The target is a bacterial virulence factor domain-containing protein.

Target sequence: MAHYQVLYWDDIPTQVKAWDEFDEAKVQLDPVFMERVDARAQKEGKIDSASYLGAFKWSDPQEREGEADDVADELKLELEAKYL

Starting nanobody, numbered sequentially along the chain: QVQLVESGGGLVQPGGSLRLSCAASGSTSSVSVRGWYRQAPGKQRELVAHITNYGSAYYADSVKGRFTISRDNAKNTVYLQMNSLKPEDTAVYYCNEMYLEDSGPGSTNPVIEESWGQGTQVTVSS

Here is the predicted structure of the unmutated complex.
């Protein structure tokens, strides 16, 4: 059983972190997601460092069966399939 | 903590060019903004330009069209190419990085951290 969180910039997912009792894993989503973040930040005027970085939030922790590494990779593939 | 080392400052005549470098050492966050601020005597420090990890750049109005910020990720180095320099550009130029620190399992609001270089003097004078 692992826990996981997704890092969003507003509603755009960018990373997954997952952990269990012994291990922690973090994976970056496909680079297109950060390209979308930067494009939207420009459009919305969130271009100073504090406004840009301040829009990042981790989701509430959730649980999933599996080890931290596998859960992180699985979530990455699911999010990419949903939004790519 | 990220350590930042600037280089490339100096004395130049009006209309001249300089290229500043900012190399980072230590752990690099996947989400960061690095850039240049400057401070002239008697003035507040102001943003000059910054660039995200993914190459999106922003410029202060006073330098648009004259300065170009760029990034070499292999060297973990950000550059500021300064062309058509004016006496008003005279200042100490500071490299800055703001980045998201991993605050560990369960935290929902990332901590924003900030690192500064020691500064490099740019003087534009006849």
């Amino acid at each position: 059983m692992a826990h996981y969180q997704v890092l969003y910039w507003d509603d755009i997912p960018t990373q997954v972190k997952a952990w269990d009792e012994f291990d922690e894993a973090k994976v970056q989503l496909d680079p297109v997601f950060m390209e979308r973040v930067d494009a939207r930040a420009q459009k919305e005027g969130k271009i100073d460092s504090a406004s840009y970085l301040g829009a990042f939030k981790w989701s509430d922790p959730q649980e999933r069966e599996g080890e931290a590494d596998d859960v992180a990779d699985e979530l990455k593939l699911e999010l990419e399939a949903k939004y790519l | 903590q990220v350590q930042l080392v600037e280089s490339g400052g100096g004395l130049v005549q009006p209309g001249g060019s300089l290229r500043l470098s900012c190399a980072a050492s230590g752990s690099t966050s996947s989400v960061s903004v690095r850039g240049w601020y400057r401070q002239a005597p008697g003035k507040q420090r102001e943003l000059v330009a910054h660039i995200t990890n993914y190459g999106s750049a922003y410029y202060a109005d006073s330098v648009k069209g004259r300065f170009t910020i760029s990034r070499d990720n292999a060297k973990n180095t950000v550059y500021l190419q300064m062309n058509s320099l004016k006496p008003e550009d005279t200042a100490v130029y500071y490299c800055n990085e703001m980045y998201l620190e991993d605050s560990g399992p369960g935290s929902t609001n990332p901590v924003i951290e900030e690192s500064w270089g020691q500064g490099t003097q740019v003087t534009v004078s006849s």

All structures and effects on binding described here are computed, and none has been measured.

## Round 1: S56->T, G104->P, S107->T

In CDR2, S56 rests against and hydrogen-bonds to target D38. In CDR3, the backbones of G104 and S107 hydrogen-bond to target K17 and Q5, respectively. Replacing all three is predicted to stabilize the complex, and this design becomes the parent, the base for further replacements.

Both threonines keep the serines' contacts. P104 only grazes K17, which now bonds to the backbone of binder S103 and loses its salt bridge to binder D102. Proline and threonine may limit loop flexibility, but no single replacement can be credited.

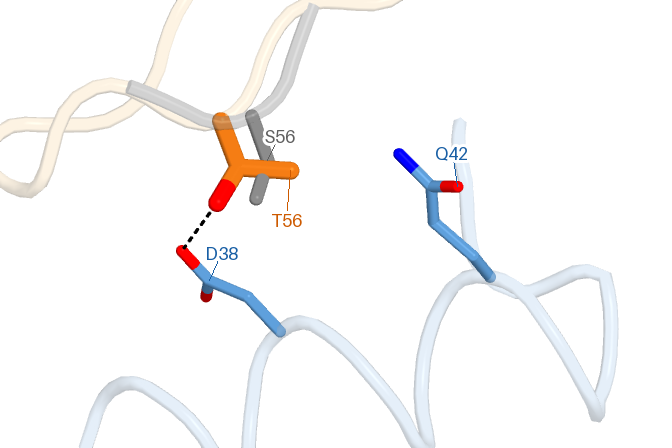
S56->T with target D38 and Q42, showing the old side chain in gray, the new one in orange and target residues in blue. The close-ups each come from a single predicted structure, whose polar contacts are dashed; the discussion ignores those that don't recur across predictions.

## Round 2: L100->W, P110->D

Both residues are in CDR3: L100 lies against target L53 and F56, and P110 against target F56, K57 and W58. The pair of replacements is predicted to be strongly deleterious, so the parent stays.

W100 reaches target L7 and keeps F56 but leaves L53, while D110 only brushes W58. The backbone hydrogen bond between binder T108 and target W58 also disappears. Extra bulk and a charge on this largely nonpolar surface could each unseat the loop.

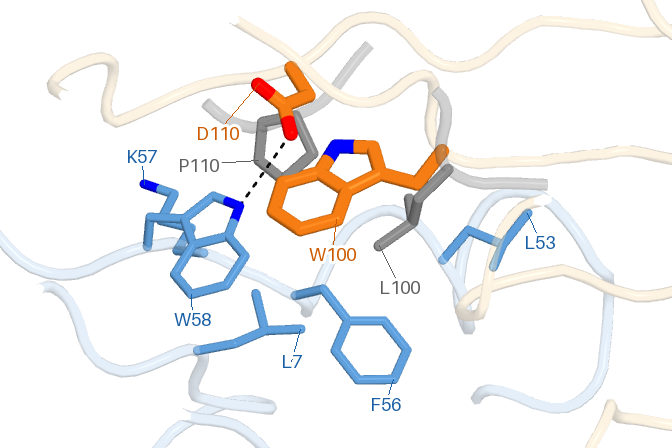
L100->W and P110->D with target L7, L53, F56, K57 and W58.

## Round 3: V33->L, T56->N

V33 in CDR1 sits against target S49, Y52 and L53, and T56 in CDR2 hydrogen-bonds to target D38. The variant is predicted to bind far worse and is dropped.

L33 keeps the same neighbors, and N56 bonds to the D38 backbone instead. Nearby, binder H50 loses its hydrogen bond to target S49, while binder M98 and L100 lose target A50 and L53, respectively. The longer leucine may push the surfaces apart, though the asparagine could also contribute.

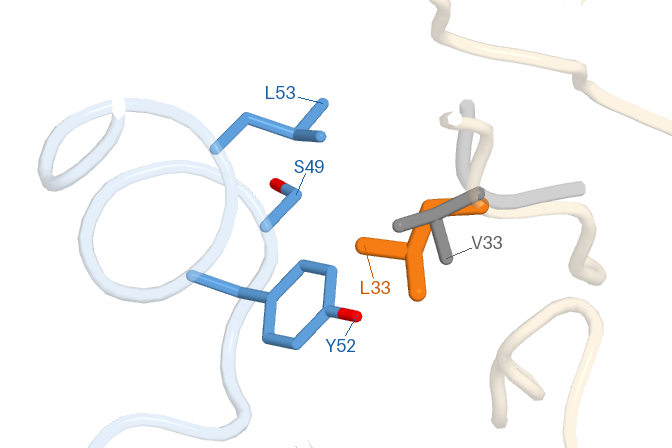
V33->L with target S49, Y52 and L53.

## Round 4: N109->R

N109 in CDR3 makes only a glancing contact with target K57. Arginine here is predicted to be neutral, and the parent is unchanged.

R109 finds no lasting partner on the target, and binder T52 no longer nestles against target D38. The asparagine probably had little to give up.

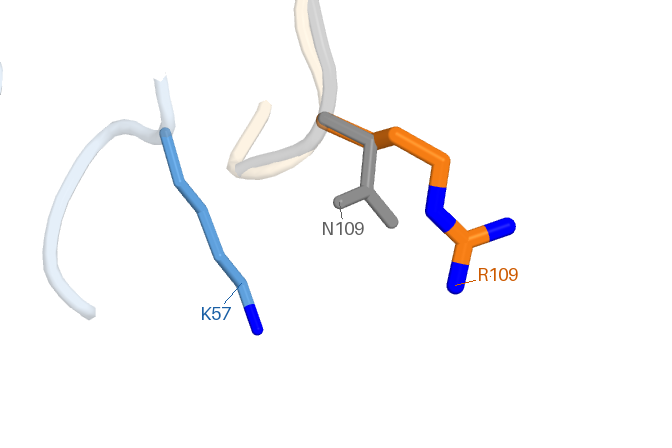
N109->R with target K57.

## Round 5: L100->V

The CDR3 leucine that contacts target L53 and F56 is shortened to valine. This is predicted to destabilize the complex greatly, and it is not kept.

V100 hardly reaches either residue, and binder D102 ends up near another negative charge, target E24. Valine is still hydrophobic, so the likely problem is that it is too short to fill the space.

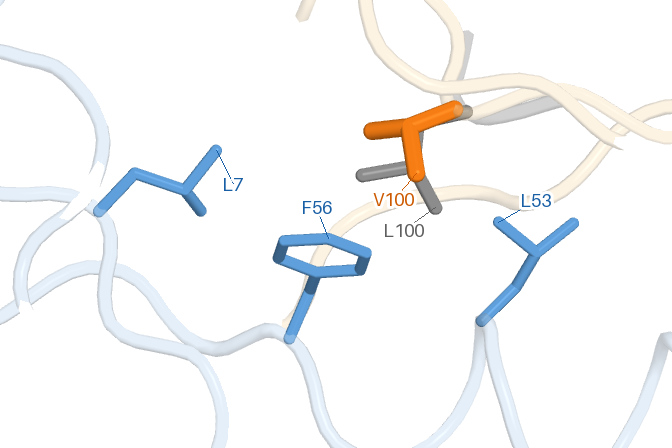
L100->V with target L7, L53 and F56.

## Round 6: T56->P, L100->Y, I112->K

T56 in CDR2 hydrogen-bonds to target D38. In CDR3, L100 touches target L53 and F56, and I112 also touches L53. Together the replacements are predicted to be very harmful, and the parent stands.

The modelled binding arrangement is too uncertain for new contacts to be read. Proline lacks threonine's hydroxyl, tyrosine is bulkier than leucine, and lysine brings charge to a nonpolar contact, so any of them might be responsible.

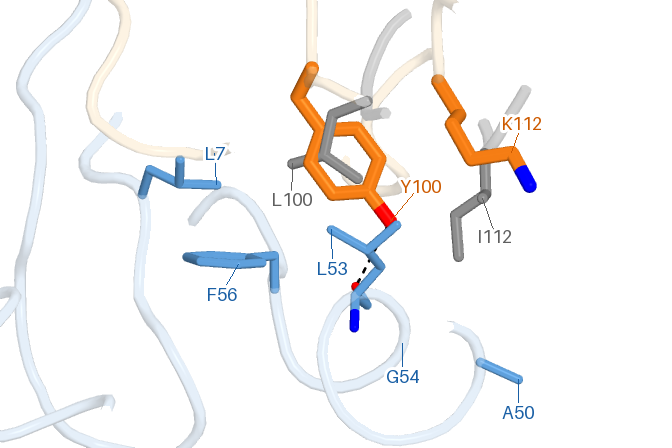
L100->Y and I112->K with target L7, A50, L53, G54 and F56.

## Round 7: Y54->A, N109->R

Y54 in CDR2 hydrogen-bonds to target Q28 and leans on target M34, while N109 in CDR3 skims target K57. This variant is predicted to bind better and becomes the parent, carrying both replacements forward.

A54 gives up the hydrogen bond and lightly touches target M34 and D38. R109 sits near the similarly charged K57. Since arginine alone made no clear difference in round 4, alanine is the likelier source of the gain, although it is not tried alone. The contacts do not explain the improvement; perhaps a small residue lets CDR2 settle more easily.

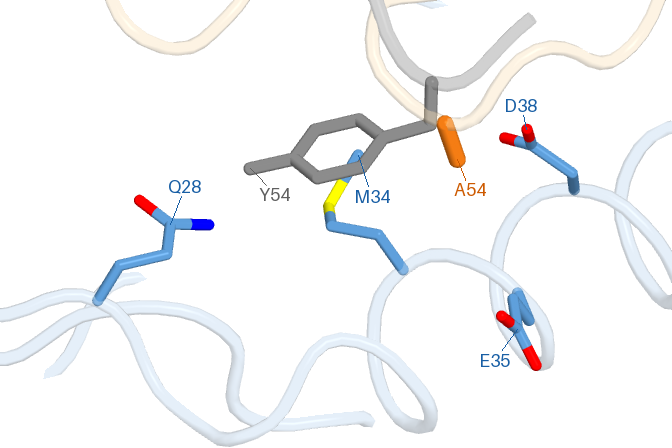
Y54->A with target Q28, M34, E35 and D38.

## Round 8: S29->A

S29 in CDR1 has no persistent contact with the target. Its replacement is predicted to be harmless but brings no gain, so the parent keeps serine.

A29 also stays clear of the target, which probably explains the indifference. Binder R109 moves away from target K57.

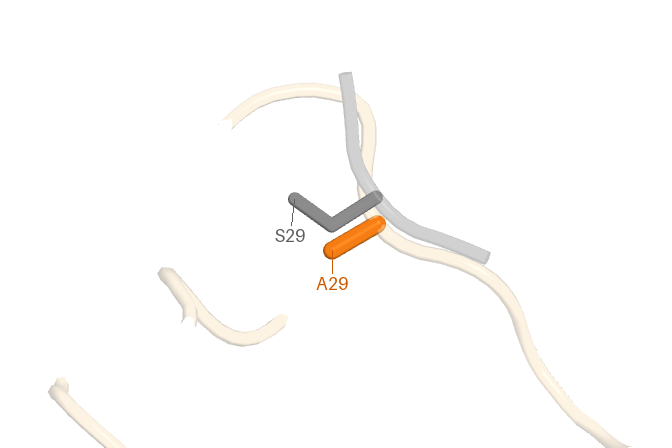
S29->A, with no target residue near enough to be drawn.

## Round 9: L100->D

Aspartate takes the place of the CDR3 leucine lying against target L53 and F56. A large destabilization of the complex is predicted, and the leucine stays.

D100 leaves both residues and only grazes target W58. Binder M98 shifts from target A50 to L53, and binder V33 loses target S49. A short, charged side chain is costly to bury and presumably cannot cover this hydrophobic patch.

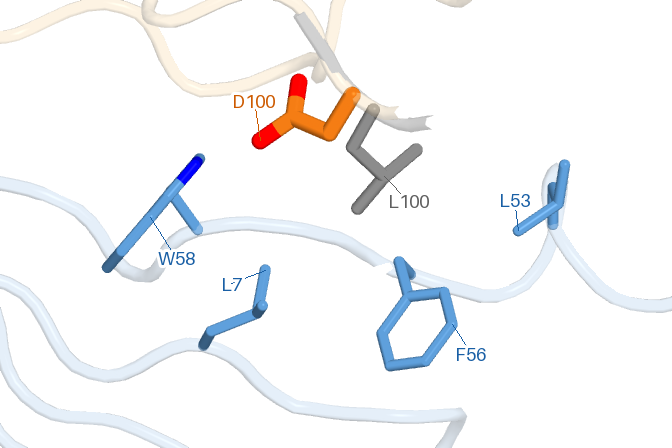
L100->D with target L7, L53, F56 and W58.

## Round 10: S103->T

S103 in CDR3 hydrogen-bonds to target K17 through its backbone. The effect of threonine is predicted to be neutral, leaving the parent as it is.

T103 makes the same bond, and binder R109 again drifts from target K57. An added methyl group probably matters little when the main chain provides the contact.

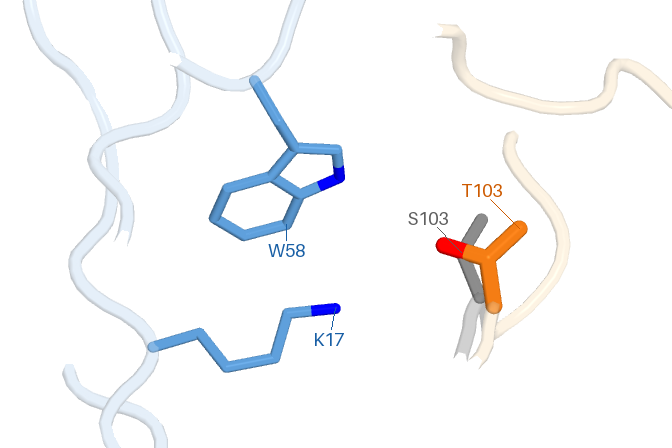
S103->T with target K17 and W58.

## Round 11: T107->Q

The backbone of T107 in CDR3 hydrogen-bonds to target Q5. With glutamine, the nanobody is predicted to bind about as well, and the replacement is not adopted.

Q107 preserves the bond, while binder R109 is no longer near target K57. Serine, threonine and glutamine all support the Q5 contact, suggesting that backbone placement matters most here.

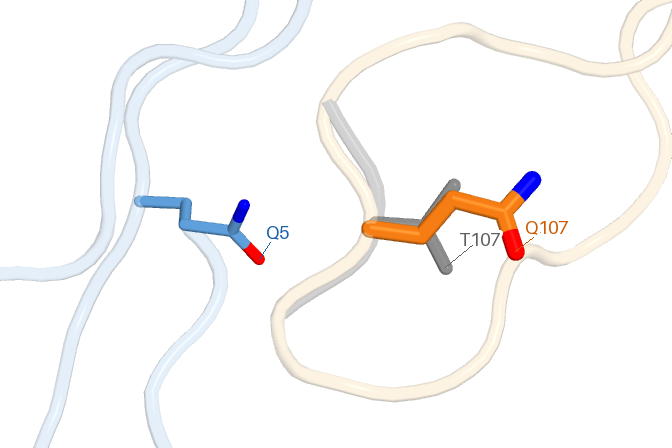
T107->Q with target Q5.

## Round 12: L100->V

Valine is tried again for the leucine touching target L53 and F56, now in the parent containing A54 and R109. It is predicted to be deleterious, though less severely than in round 5, and is discarded.

V100 again falls short of close contact with either residue. Binder S30 gains a hydrogen bond to target Q28, which apparently cannot make up for the lost packing.

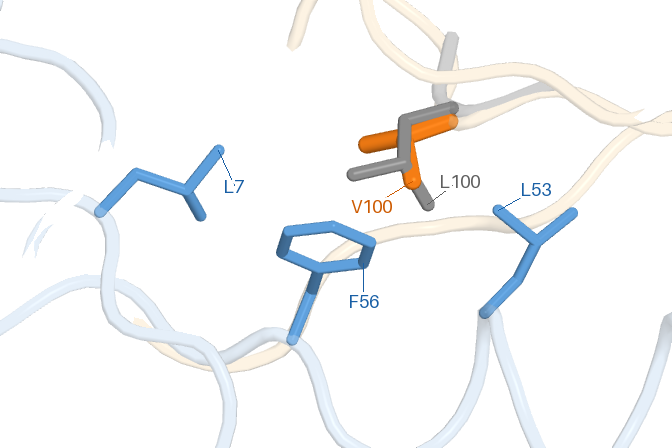
L100->V with target L7, L53 and F56.

## Round 13: R109->E

R109 in CDR3 places a positive charge near target K57. Reversing that charge is predicted to be neutral, so arginine remains.

E109 lies against K57 and forms a salt bridge with it. The bridge may be too exposed to water to add much, which would fit the similar results for asparagine, arginine and glutamate.

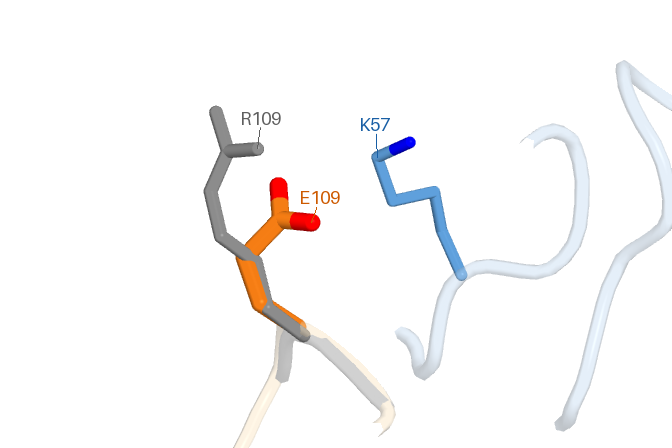
R109->E with target K57.

## Round 14: R34->M

Binder R34 in CDR1 makes no sustained contact with the target. Methionine is predicted to be helpful, and the variant becomes the parent.

The new side chain does not engage the target either, so the contacts offer no explanation. It may improve packing within the nanobody and support the neighboring V33, but that is conjecture.

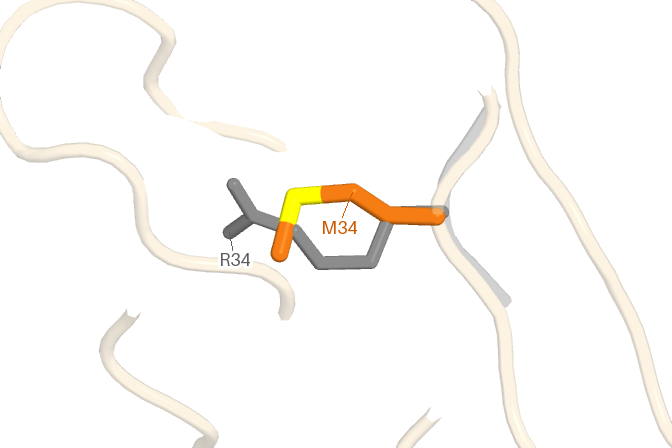
Binder R34->M, with no target residue near enough to be drawn.

## Round 15: Y58->T, G106->Y

Y58 in CDR2 rests against target I47, and the backbone of G106 in CDR3 hydrogen-bonds to target Q5. The pair is predicted to leave binding about the same and is not carried forward.

T58 retains only a faint contact with I47. Y106 keeps the Q5 bond and adds contact with target W19 and P61. Binder S103 and T107 gain contacts with target W58, while binder P110 loses target K57. Gains in CDR3 may offset the loss in CDR2, or both effects may be small.

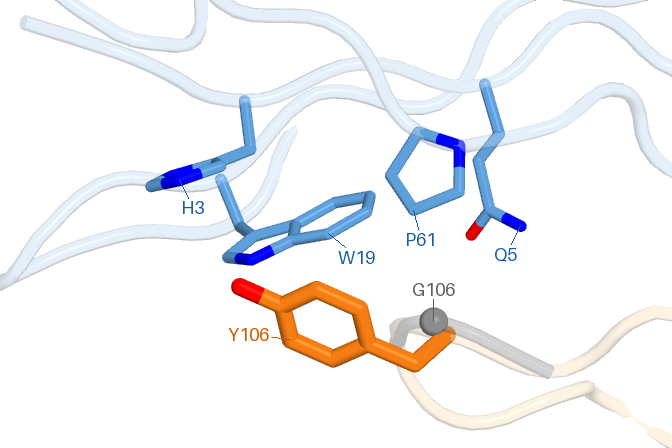
G106->Y with target H3, Q5, W19 and P61.

## Round 16: T52->S, Y58->E, G106->N

In CDR2, T52 hydrogen-bonds to target D38 and fits against D38 and Y52, while Y58 touches target I47. G106 in CDR3 bonds to target Q5 through its backbone. This combination is predicted to bind worse, and the parent is retained.

S52 keeps the hydrogen bond but loses the packing. E58 still touches I47 and adds a hydrogen bond to target Q42, and N106 preserves the Q5 bond. Losing threonine's methyl group or putting a charge beside I47 could explain the decline, but neither is tested separately.

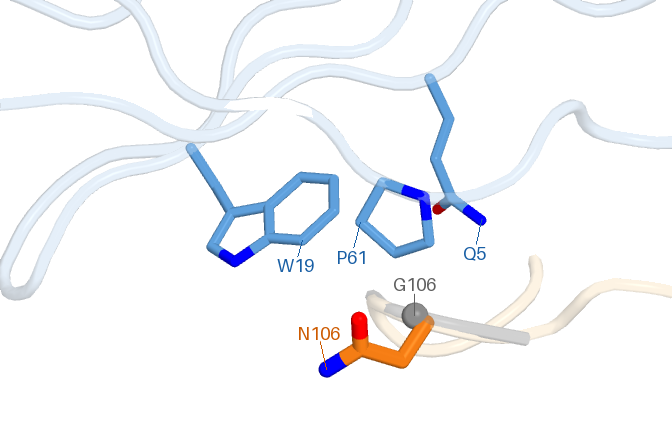
G106->N with target Q5, W19 and P61.

## Overall result

The best design comes from round 14 and carries R34->M, Y54->A, S56->T, G104->P, S107->T and N109->R. It is predicted to bind far better than the starting nanobody, and its interface is modelled with confidence.

Final sequence: QVQLVESGGGLVQPGGSLRLSCAASGSTSSVSVMGWYRQAPGKQRELVAHITNAGTAYYADSVKGRFTISRDNAKNTVYLQMNSLKPEDTAVYYCNEMYLEDSPPGTTRPVIEESWGQGTQVTVSS

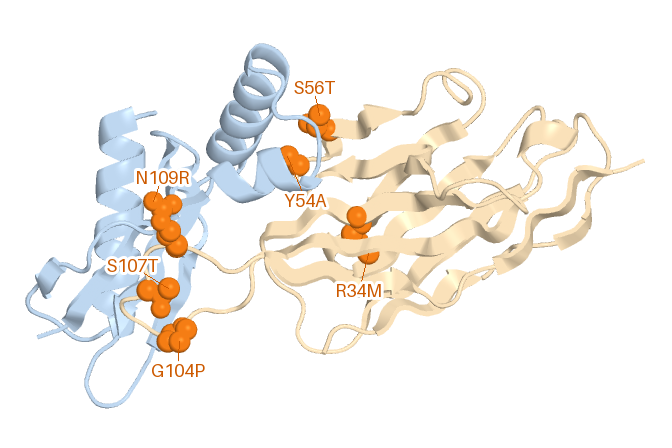
The whole final complex, with the target in pale blue, the binder in pale orange and the side chains that differ from the start as orange spheres.

## What the target wants

The predictions favor close nonpolar contact around target Y52, L53 and F56, supplied by binder V31, V33, L100, P110 and I112. Leucine at 100 has the clearest support, since valine and aspartate each hurt predicted binding on their own. Aromatic residues at 100, leucine at 33 and charges at 110 or 112 also look best avoided, though these appear only in combinations.

In CDR2, the favored design presents small hydroxyl-bearing residues, T52 and T56, to target D38, with alanine at 54. Binder H50 and Y58 contact the target around I47, and binder M98 covers target S49 and A50.

CDR3 holds target K17, Q5 and W58 through backbone hydrogen bonds from positions 103, 106 to 107, and 108, respectively, with binder P105 against target W19 and binder D102 paired with target K26. The side chains tried at 103, 107 and 109 make little predicted difference, even when one adds a salt bridge. Away from the contact surface, methionine is preferred to arginine at binder position 34.